# Substitutions in a minibinder against a helix-turn-helix regulator

The target is a helix-turn-helix transcriptional regulator from Betaproteobacteria.

Target sequence: MDERSVFARRLRAARESKGVSQKQLGILAGIDQFVASARINQYERGKHVPDLQTAQRLAAELHVPVSYLYEPEDDLAELIRVLGGCSPDRLRELLTQLQEG

Starting binder: MFEKLLNEFKEKREALEASEIGSEEFFKNFREAKASFRKLAKYAKENGLGEQYPYMIETADALKDFDPEEDKKNMVEIYRSWIQIAKQL

Structure prediction before any mutation:
């Protein structure tokens, strides 16, 4: 597997964590059912990065912020993923704490 | 020319379908059928047949870098989806 592709690694990790197949993910993200499996496989092997609109649909189906799929730093990526699950009130609270430090 | 390329692909598809999934024969036949399918799709695209065969061109593009031996876990679903399209020709 080509480690140069951050998108590929993040996409596969998020998809496997959600427990859906490559075909299921592609269909959920609006890719035609006849090509969904091959397209997601292409993305996860680092052969092609989709346009931003497709990346946004994939991220939405995987319940991660789209920025997670592009973040090369593991700790920061995990923070992005966790923060994406926070309520607006909680995010504002966290922002205040960090800015006061 | 389309009919000639289609007949060539159908021969390769039939050999592939007769192969045991996951065997060395299957991988060889997959690669040959894929090459033939992509040649047919290229002809269709260059001659304005895209609306008649929309899934063929898109499928051929999606498969261009795919090798079934490199991702055996996900290969079967890709193969079955492809054959479903191919049988409509």
């Amino acid at each position: 597997m080509d480690e140069r592709s951050v998108f590929a690694r993040r996409l596969r990790a998020a998809r496997e964590s959600k427990g859906v197949s490559q075909k299921q993910l592609g269909i959920l993200a609006g890719i035609d059912q006849f090509v969904a499996s091959a397209r997601i496989n292409q993305y996860e092997r680092g052969k092609h990065v989709p346009d931003l609109q497709t990346a946004q649909r994939l991220a939405a189906e995987l319940h991660v912020p789209v920025s997670y799929l592009y973040e090369p730093e593991d700790d920061l990526a995990e923070l992005i993923r966790v923060l994406g699950g926070c309520s607006p009130d909680r995010l504002r609270e966290l922002l205040t704490q960090l800015q006061e430090g | 020319m389309f009919e000639k390329l289609l007949n060539e692909f159908k021969e390769k598809r039939e050999a592939l379908e007769a192969s045991e999934i996951g065997s060395e024969e299957f991988f060889k036949n997959f690669r040959e059928a894929k090459a033939s399918f992509r040649k047919l799709a290229k002809y269709a695209k260059e001659n304005g047949l895209g609306e008649q065969y929309p899934y063929m061109i898109e499928t051929a593009d999606a498969l261009k870098d795919f090798d079934p031996e490199e991702d055996k876990k996900n290969m079967v679903e890709i193969y079955r989806s492809w054959i479903q399209i191919a049988k409509q020709l």

The structures and binding effects described here are all computed predictions, not experimental measurements.

## Trial 1: A62V

Basically, A62V leaves predicted binding about where it is, so the starting design remains the reference. In binder helix 3, alanine touches the target's A38 and R39, whereas valine touches A38 and Q42. The salt bridge to target R39 passes from binder D61 to E58, and these exchanges may simply cancel.

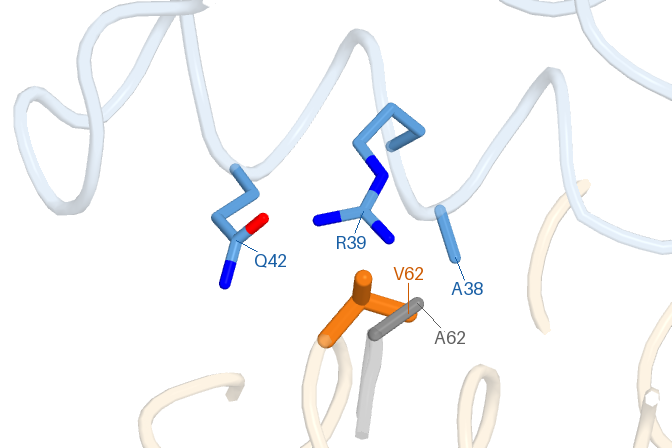
A62V, with the old side chain in gray, the new one in orange, and target A38, R39 and Q42 in blue. Here and below, any dashes link polar atoms that lie close in one sampled model; some don't hold up in repeat predictions, and the text doesn't count them.

## Trial 2: I85H

Swapped into the reference, I85H boosts predicted binding and is carried forward. Both side chains reach from helix 4 to F34 in a target loop, and binder L63 now meets target A38. Histidine's flat ring may suit the aromatic F34 better than a branched chain does.

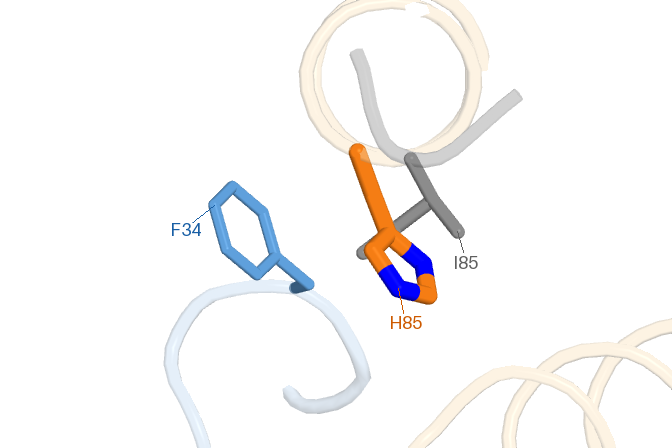
I85H beside target F34.

## Trial 3: N74R

Binding after N74R is predicted to be much weaker, and the substitution is dropped. The helix 4 asparagine rests against target Q22, but the arginine variant cannot be placed reliably. Repulsion from the target's nearby R12 and R15 is one possible cause.

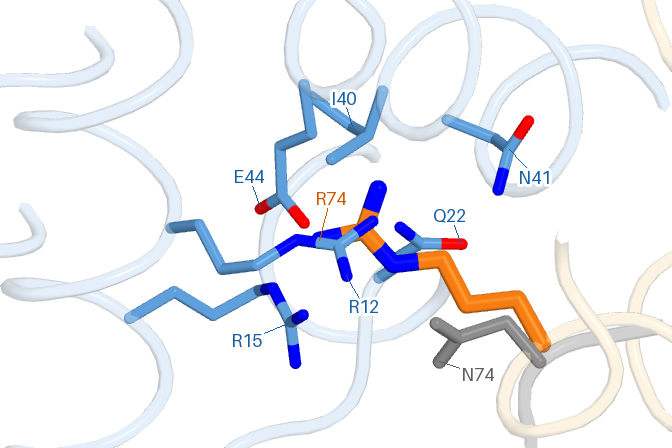
N74R overlaid on the reference pose, near target R12, R15, Q22 and N41.

## Trial 4: D61A

The computed verdict on D61A is that it destabilizes binding, so aspartate stays. Alanine gives up the salt bridge from helix 3 to target R39, and binder A62 also loses touch with that arginine. A new backbone hydrogen bond to target Q42 apparently cannot replace the charge pair.

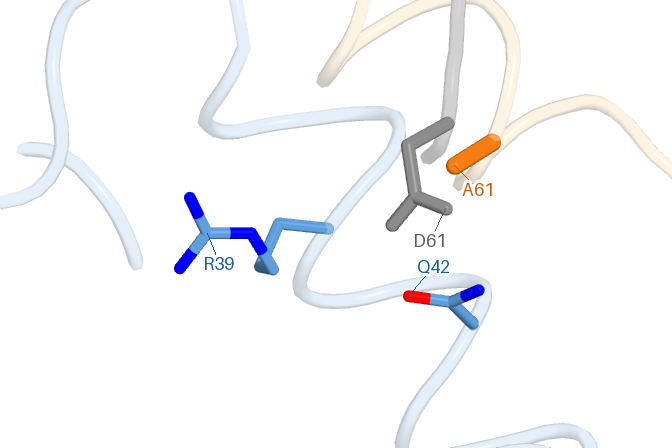
D61A with target R39 and Q42.

## Trial 5: T59L

T59L pushes predicted binding upward and joins the reference. Threonine in helix 3 only grazes target F34 and V35, while leucine settles against V35, and binder S81 picks up F34. A longer, nonpolar side chain probably fills the space beside this hydrophobic patch better.

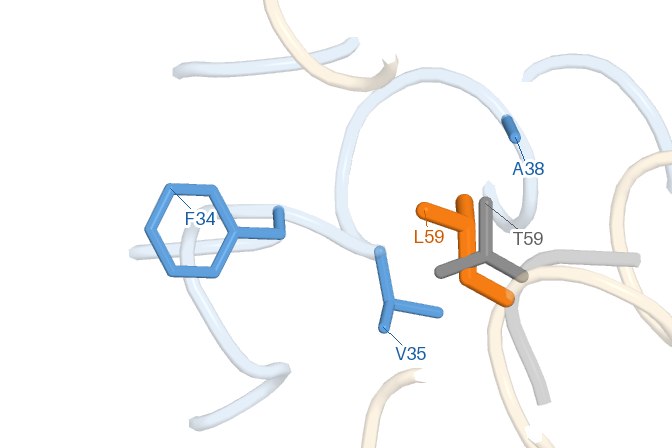
T59L with target F34, V35 and A38.

## Trial 6: F66I

Placed in the reference, F66I severely impairs modelled binding and is not kept. Either side chain in this binder loop touches target N41, although binder L63 loses target A38. That modest change hardly explains so large a drop; perhaps the ring also supports the loop's shape.

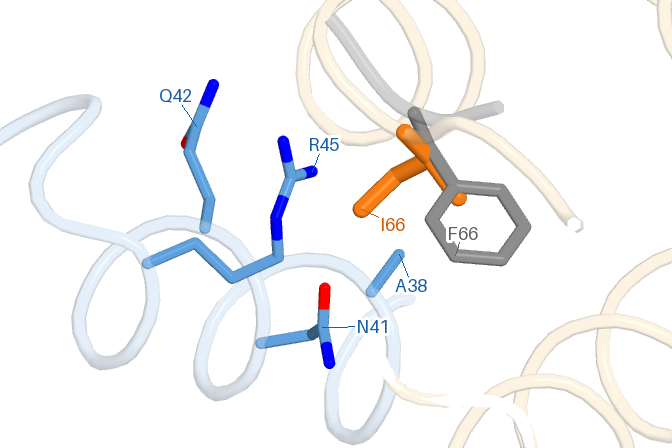
F66I with target A38, N41, Q42 and R45.

## Trial 7: Q84Y

Binding after Q84Y is predicted to be reduced, so glutamine remains. Tyrosine keeps the contact with target F34, but other contacts along helix 4 change. Binder E77 loses hydrogen bonds to target S21 and the K23 backbone, and binder S81 loses its bond to K23. A new salt bridge from E77 to K23 seems insufficient compensation.

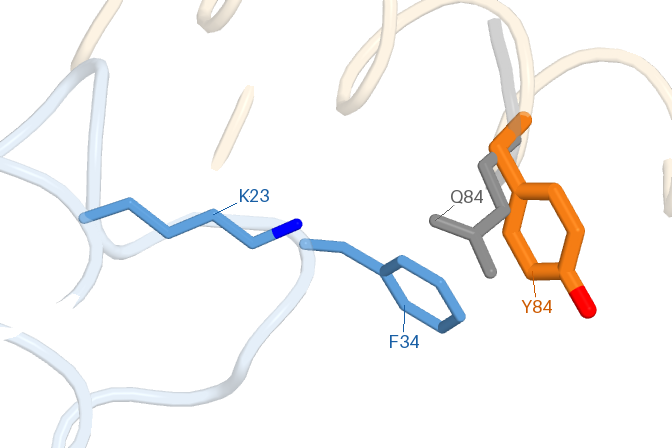
Q84Y with target K23 and F34.

## Trial 8: D65L

For D65L, the prediction is a less stable complex, and the reference stands. Leucine, like aspartate, reaches from the binder loop to target K47, but binder L63 loses target A38 and binder E77 loses its hydrogen bond to target S21. An acid is plausibly the better neighbor for the target's basic K47 and R45.

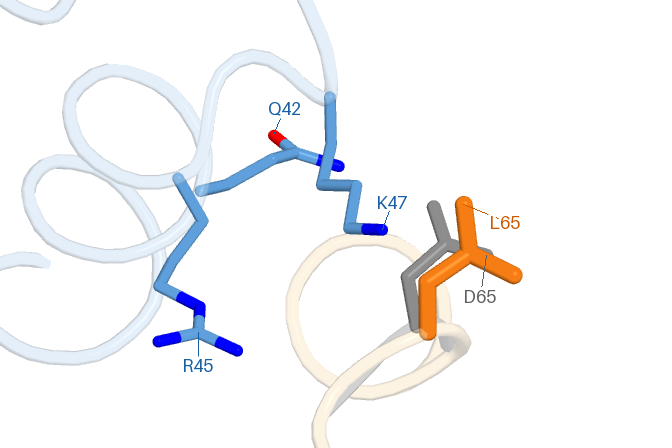
D65L with target Q42, R45 and K47.

## Trial 9: Y55V

Y55V drives predicted binding sharply upward, giving a new reference. In helix 3, tyrosine touches target D32, whereas valine touches both D32 and F34. Binder E77 trades its hydrogen bonds to target S21 and the K23 backbone for a K23 salt bridge, and binder N74 slips away from target Q22. The smaller side chain may let the target loop nestle closer, though the contacts alone do not account for the size of the gain.

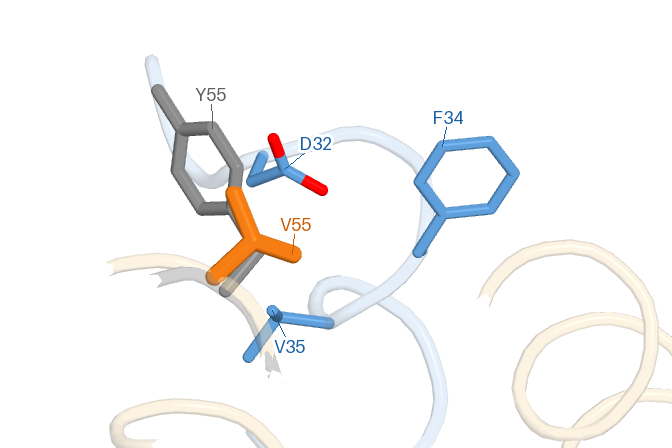
Y55V with target D32, F34 and V35.

## Trial 10: A62L

Introduced into the reference, A62L weakens predicted binding and is set aside. Leucine keeps target A38 and R39 and adds Q42, while binder E58 replaces D61 as the partner of R39. Binder K73 pairs with target E16 and binder N74 regains target Q22, but binder V55 loses target D32, and binder E77 loses its bridge to target K23. Leucine seems bulky enough to disturb the fit where valine is tolerated.

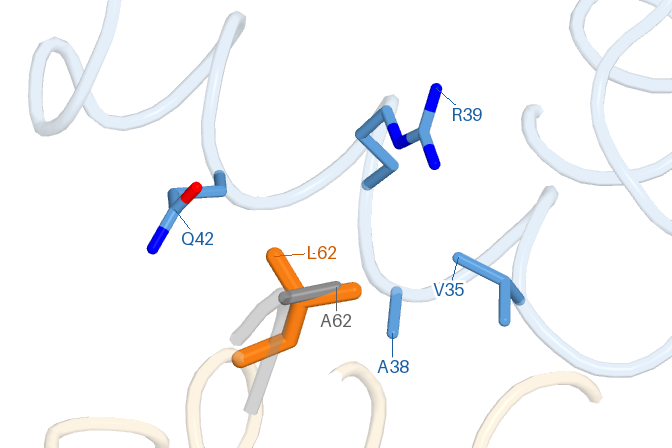
A62L with target V35, A38, R39 and Q42.

## Trial 11: I78Q

After I78Q, modelled binding is greatly reduced, so isoleucine stays. From helix 4 it lies against target S37, A38 and N41. Glutamine hydrogen-bonds to S37 and to the backbone of S37 and A38, while binder N74 takes over N41 and binder S81 loses target F34. The new bonds probably fail to repay the cost of stripping water from an amide and giving up nonpolar packing.

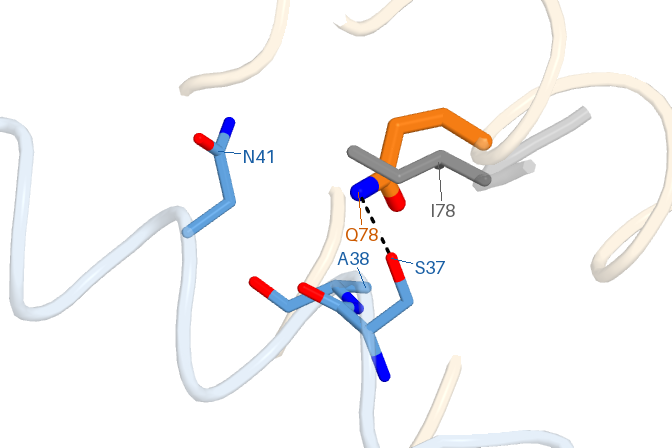
I78Q with target S37, A38 and N41.

## Trial 12: H85I

The reversion H85I comes out as destabilizing in the prediction, and histidine is retained. Isoleucine still touches target F34, but binder V55 and Q88 both lose that ring. This agrees with trial 2 and suggests that histidine helps arrange the surface around F34.

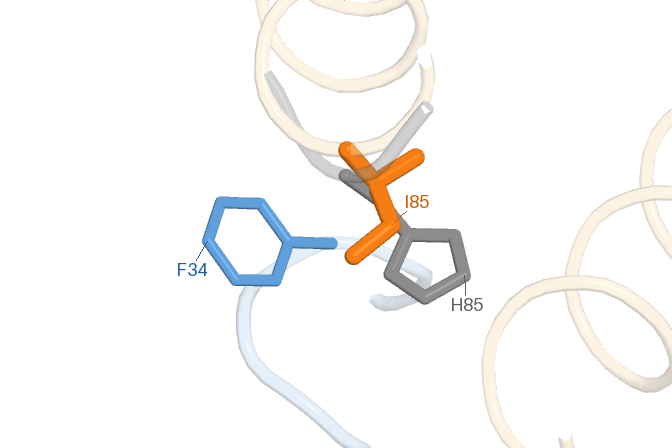
H85I beside target F34.

## Trial 13: Q88M

Q88M essentially leaves predicted binding unmoved, and the reference holds. Glutamine and methionine both reach target F34 from the end of helix 4, so the polarity of this contact appears to matter little.

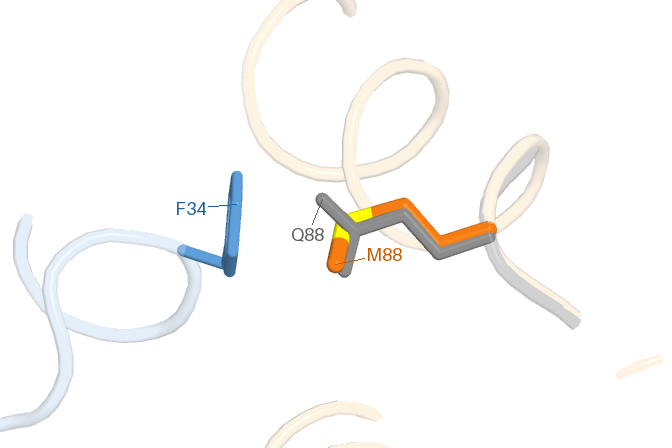
Q88M beside target F34.

## Trial 14: N74Y

Swapped into the reference, N74Y does not appreciably alter modelled binding and is not adopted. Asparagine now only brushes target Q22 and N41, whereas tyrosine lies against target R12 and Q22 and hydrogen-bonds to R15. Binder K73 gains a salt bridge to target E16, while binder E77 exchanges its bridge to target K23 for a backbone hydrogen bond. The added contacts may only offset what is lost.

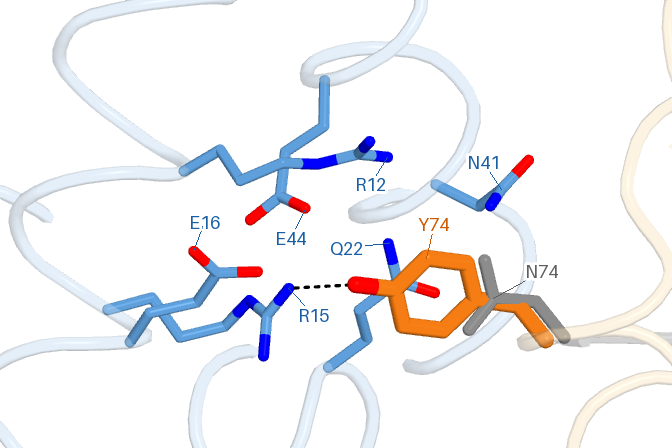
N74Y with target R12, R15, E16, Q22 and N41.

## Trial 15: L59W

Binding after L59W is expected to fall steeply, and leucine is kept. Leucine fits against target V35, while the tryptophan variant has no dependable binding geometry. Taken with trial 5, this suggests a space that threonine underfills and tryptophan overfills.

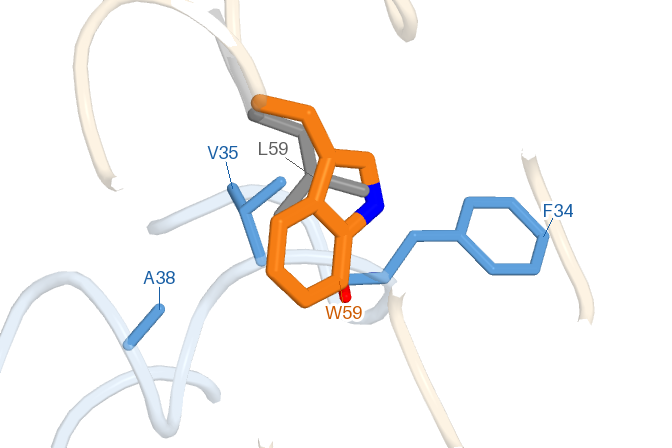
L59W with target F34, V35 and A38.

## Trial 16: A62E

The computed verdict on A62E is strong destabilization, so alanine remains against target A38 and R39. Glutamate might seem a natural partner for that arginine, but no trustworthy arrangement emerges. A site that already disfavors leucine probably copes even less well with a long, charged side chain.

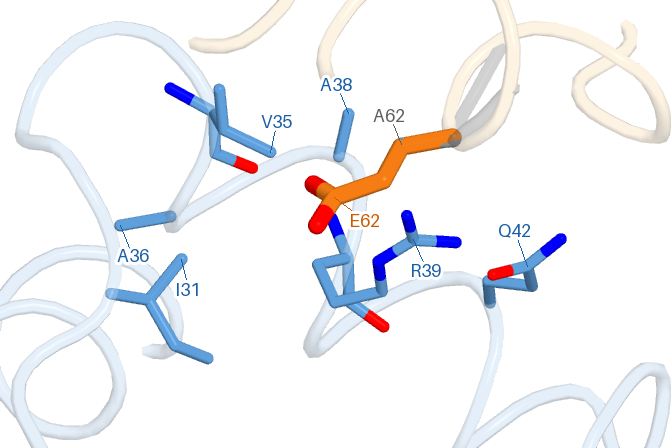
A62E overlaid on the reference pose, near target V35, A38, R39 and Q42.

## Trial 17: E77R

E77R pushes predicted binding downward and is discarded. The helix 4 glutamate forms a salt bridge with target K23, whereas arginine merely skims target Q22 and S37. Binder N74 gains a hydrogen bond to target N41, apparently too little to offset the charge reversal.

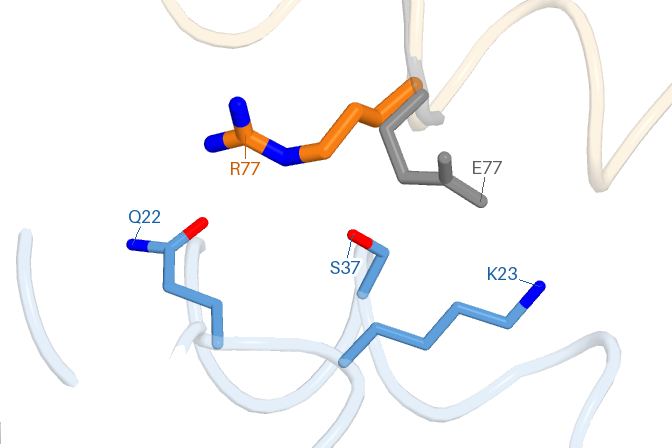
E77R with target Q22, K23 and S37.

## Trial 18: N74E

Placed in the reference, N74E makes no clear difference to predicted binding, so asparagine stays. Glutamate makes fuller contact with target Q22 without evident benefit. Since tyrosine is also tolerated, arginine's trouble here more likely reflects charge than size, although it is tested in an earlier reference.

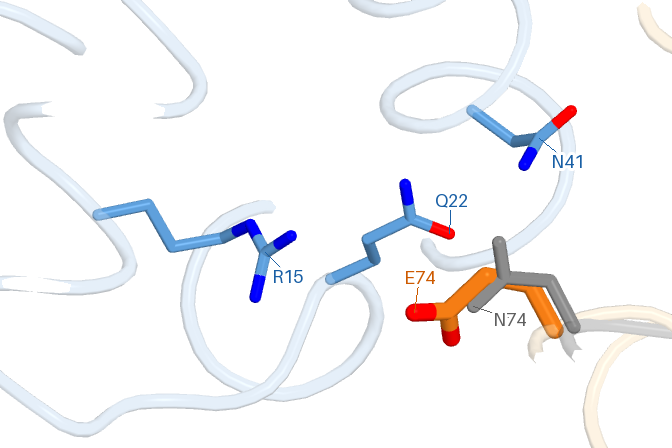
N74E with target R15, Q22 and N41.

## The best design and what the target favors

The best design of the series carries Y55V/T59L/I85H and is predicted, with a confidently modelled interface, to bind far better than the start.

Final binder: MFEKLLNEFKEKREALEASEIGSEEFFKNFREAKASFRKLAKYAKENGLGEQYPVMIELADALKDFDPEEDKKNMVEIYRSWIQHAKQL

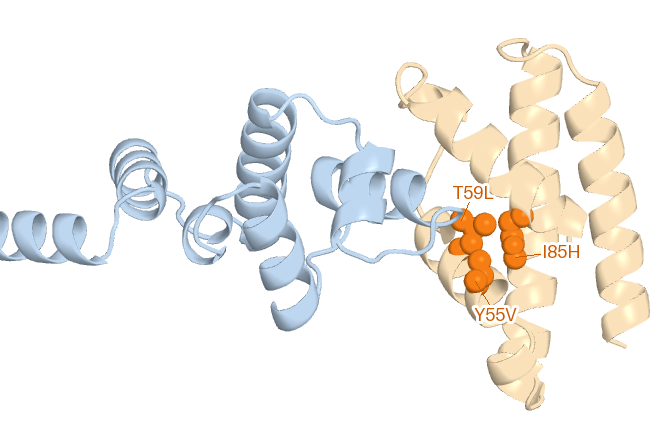
The final complex, with the target in pale blue, the binder in pale orange and the Y55V/T59L/I85H side chains as orange spheres.

The predictions favor a close, largely nonpolar fit around target F34, V35 and A38. On the binder, that means a compact valine at 55, leucine at 59, a small alanine or valine at 62 and isoleucine at 78. Rings are preferred to isoleucine at 85, where histidine meets target F34, and at 66, where phenylalanine meets target N41.

Around this core, they favor acids facing the target's basic residues: binder D61, D65 and E77 opposite target R39, K47 and K23, respectively. Binder D71 also pairs with target R45, though no trial tests it. Binder positions 74 and 88 allow some variety.

The predictions argue against bulky side chains at binder positions 55, 59 and 62, tyrosine at 84, glutamate at 62, glutamine at 78, and arginine at 74 or 77. Extra contacts alone are a poor guide, because a side chain that adds them can disturb the fit elsewhere.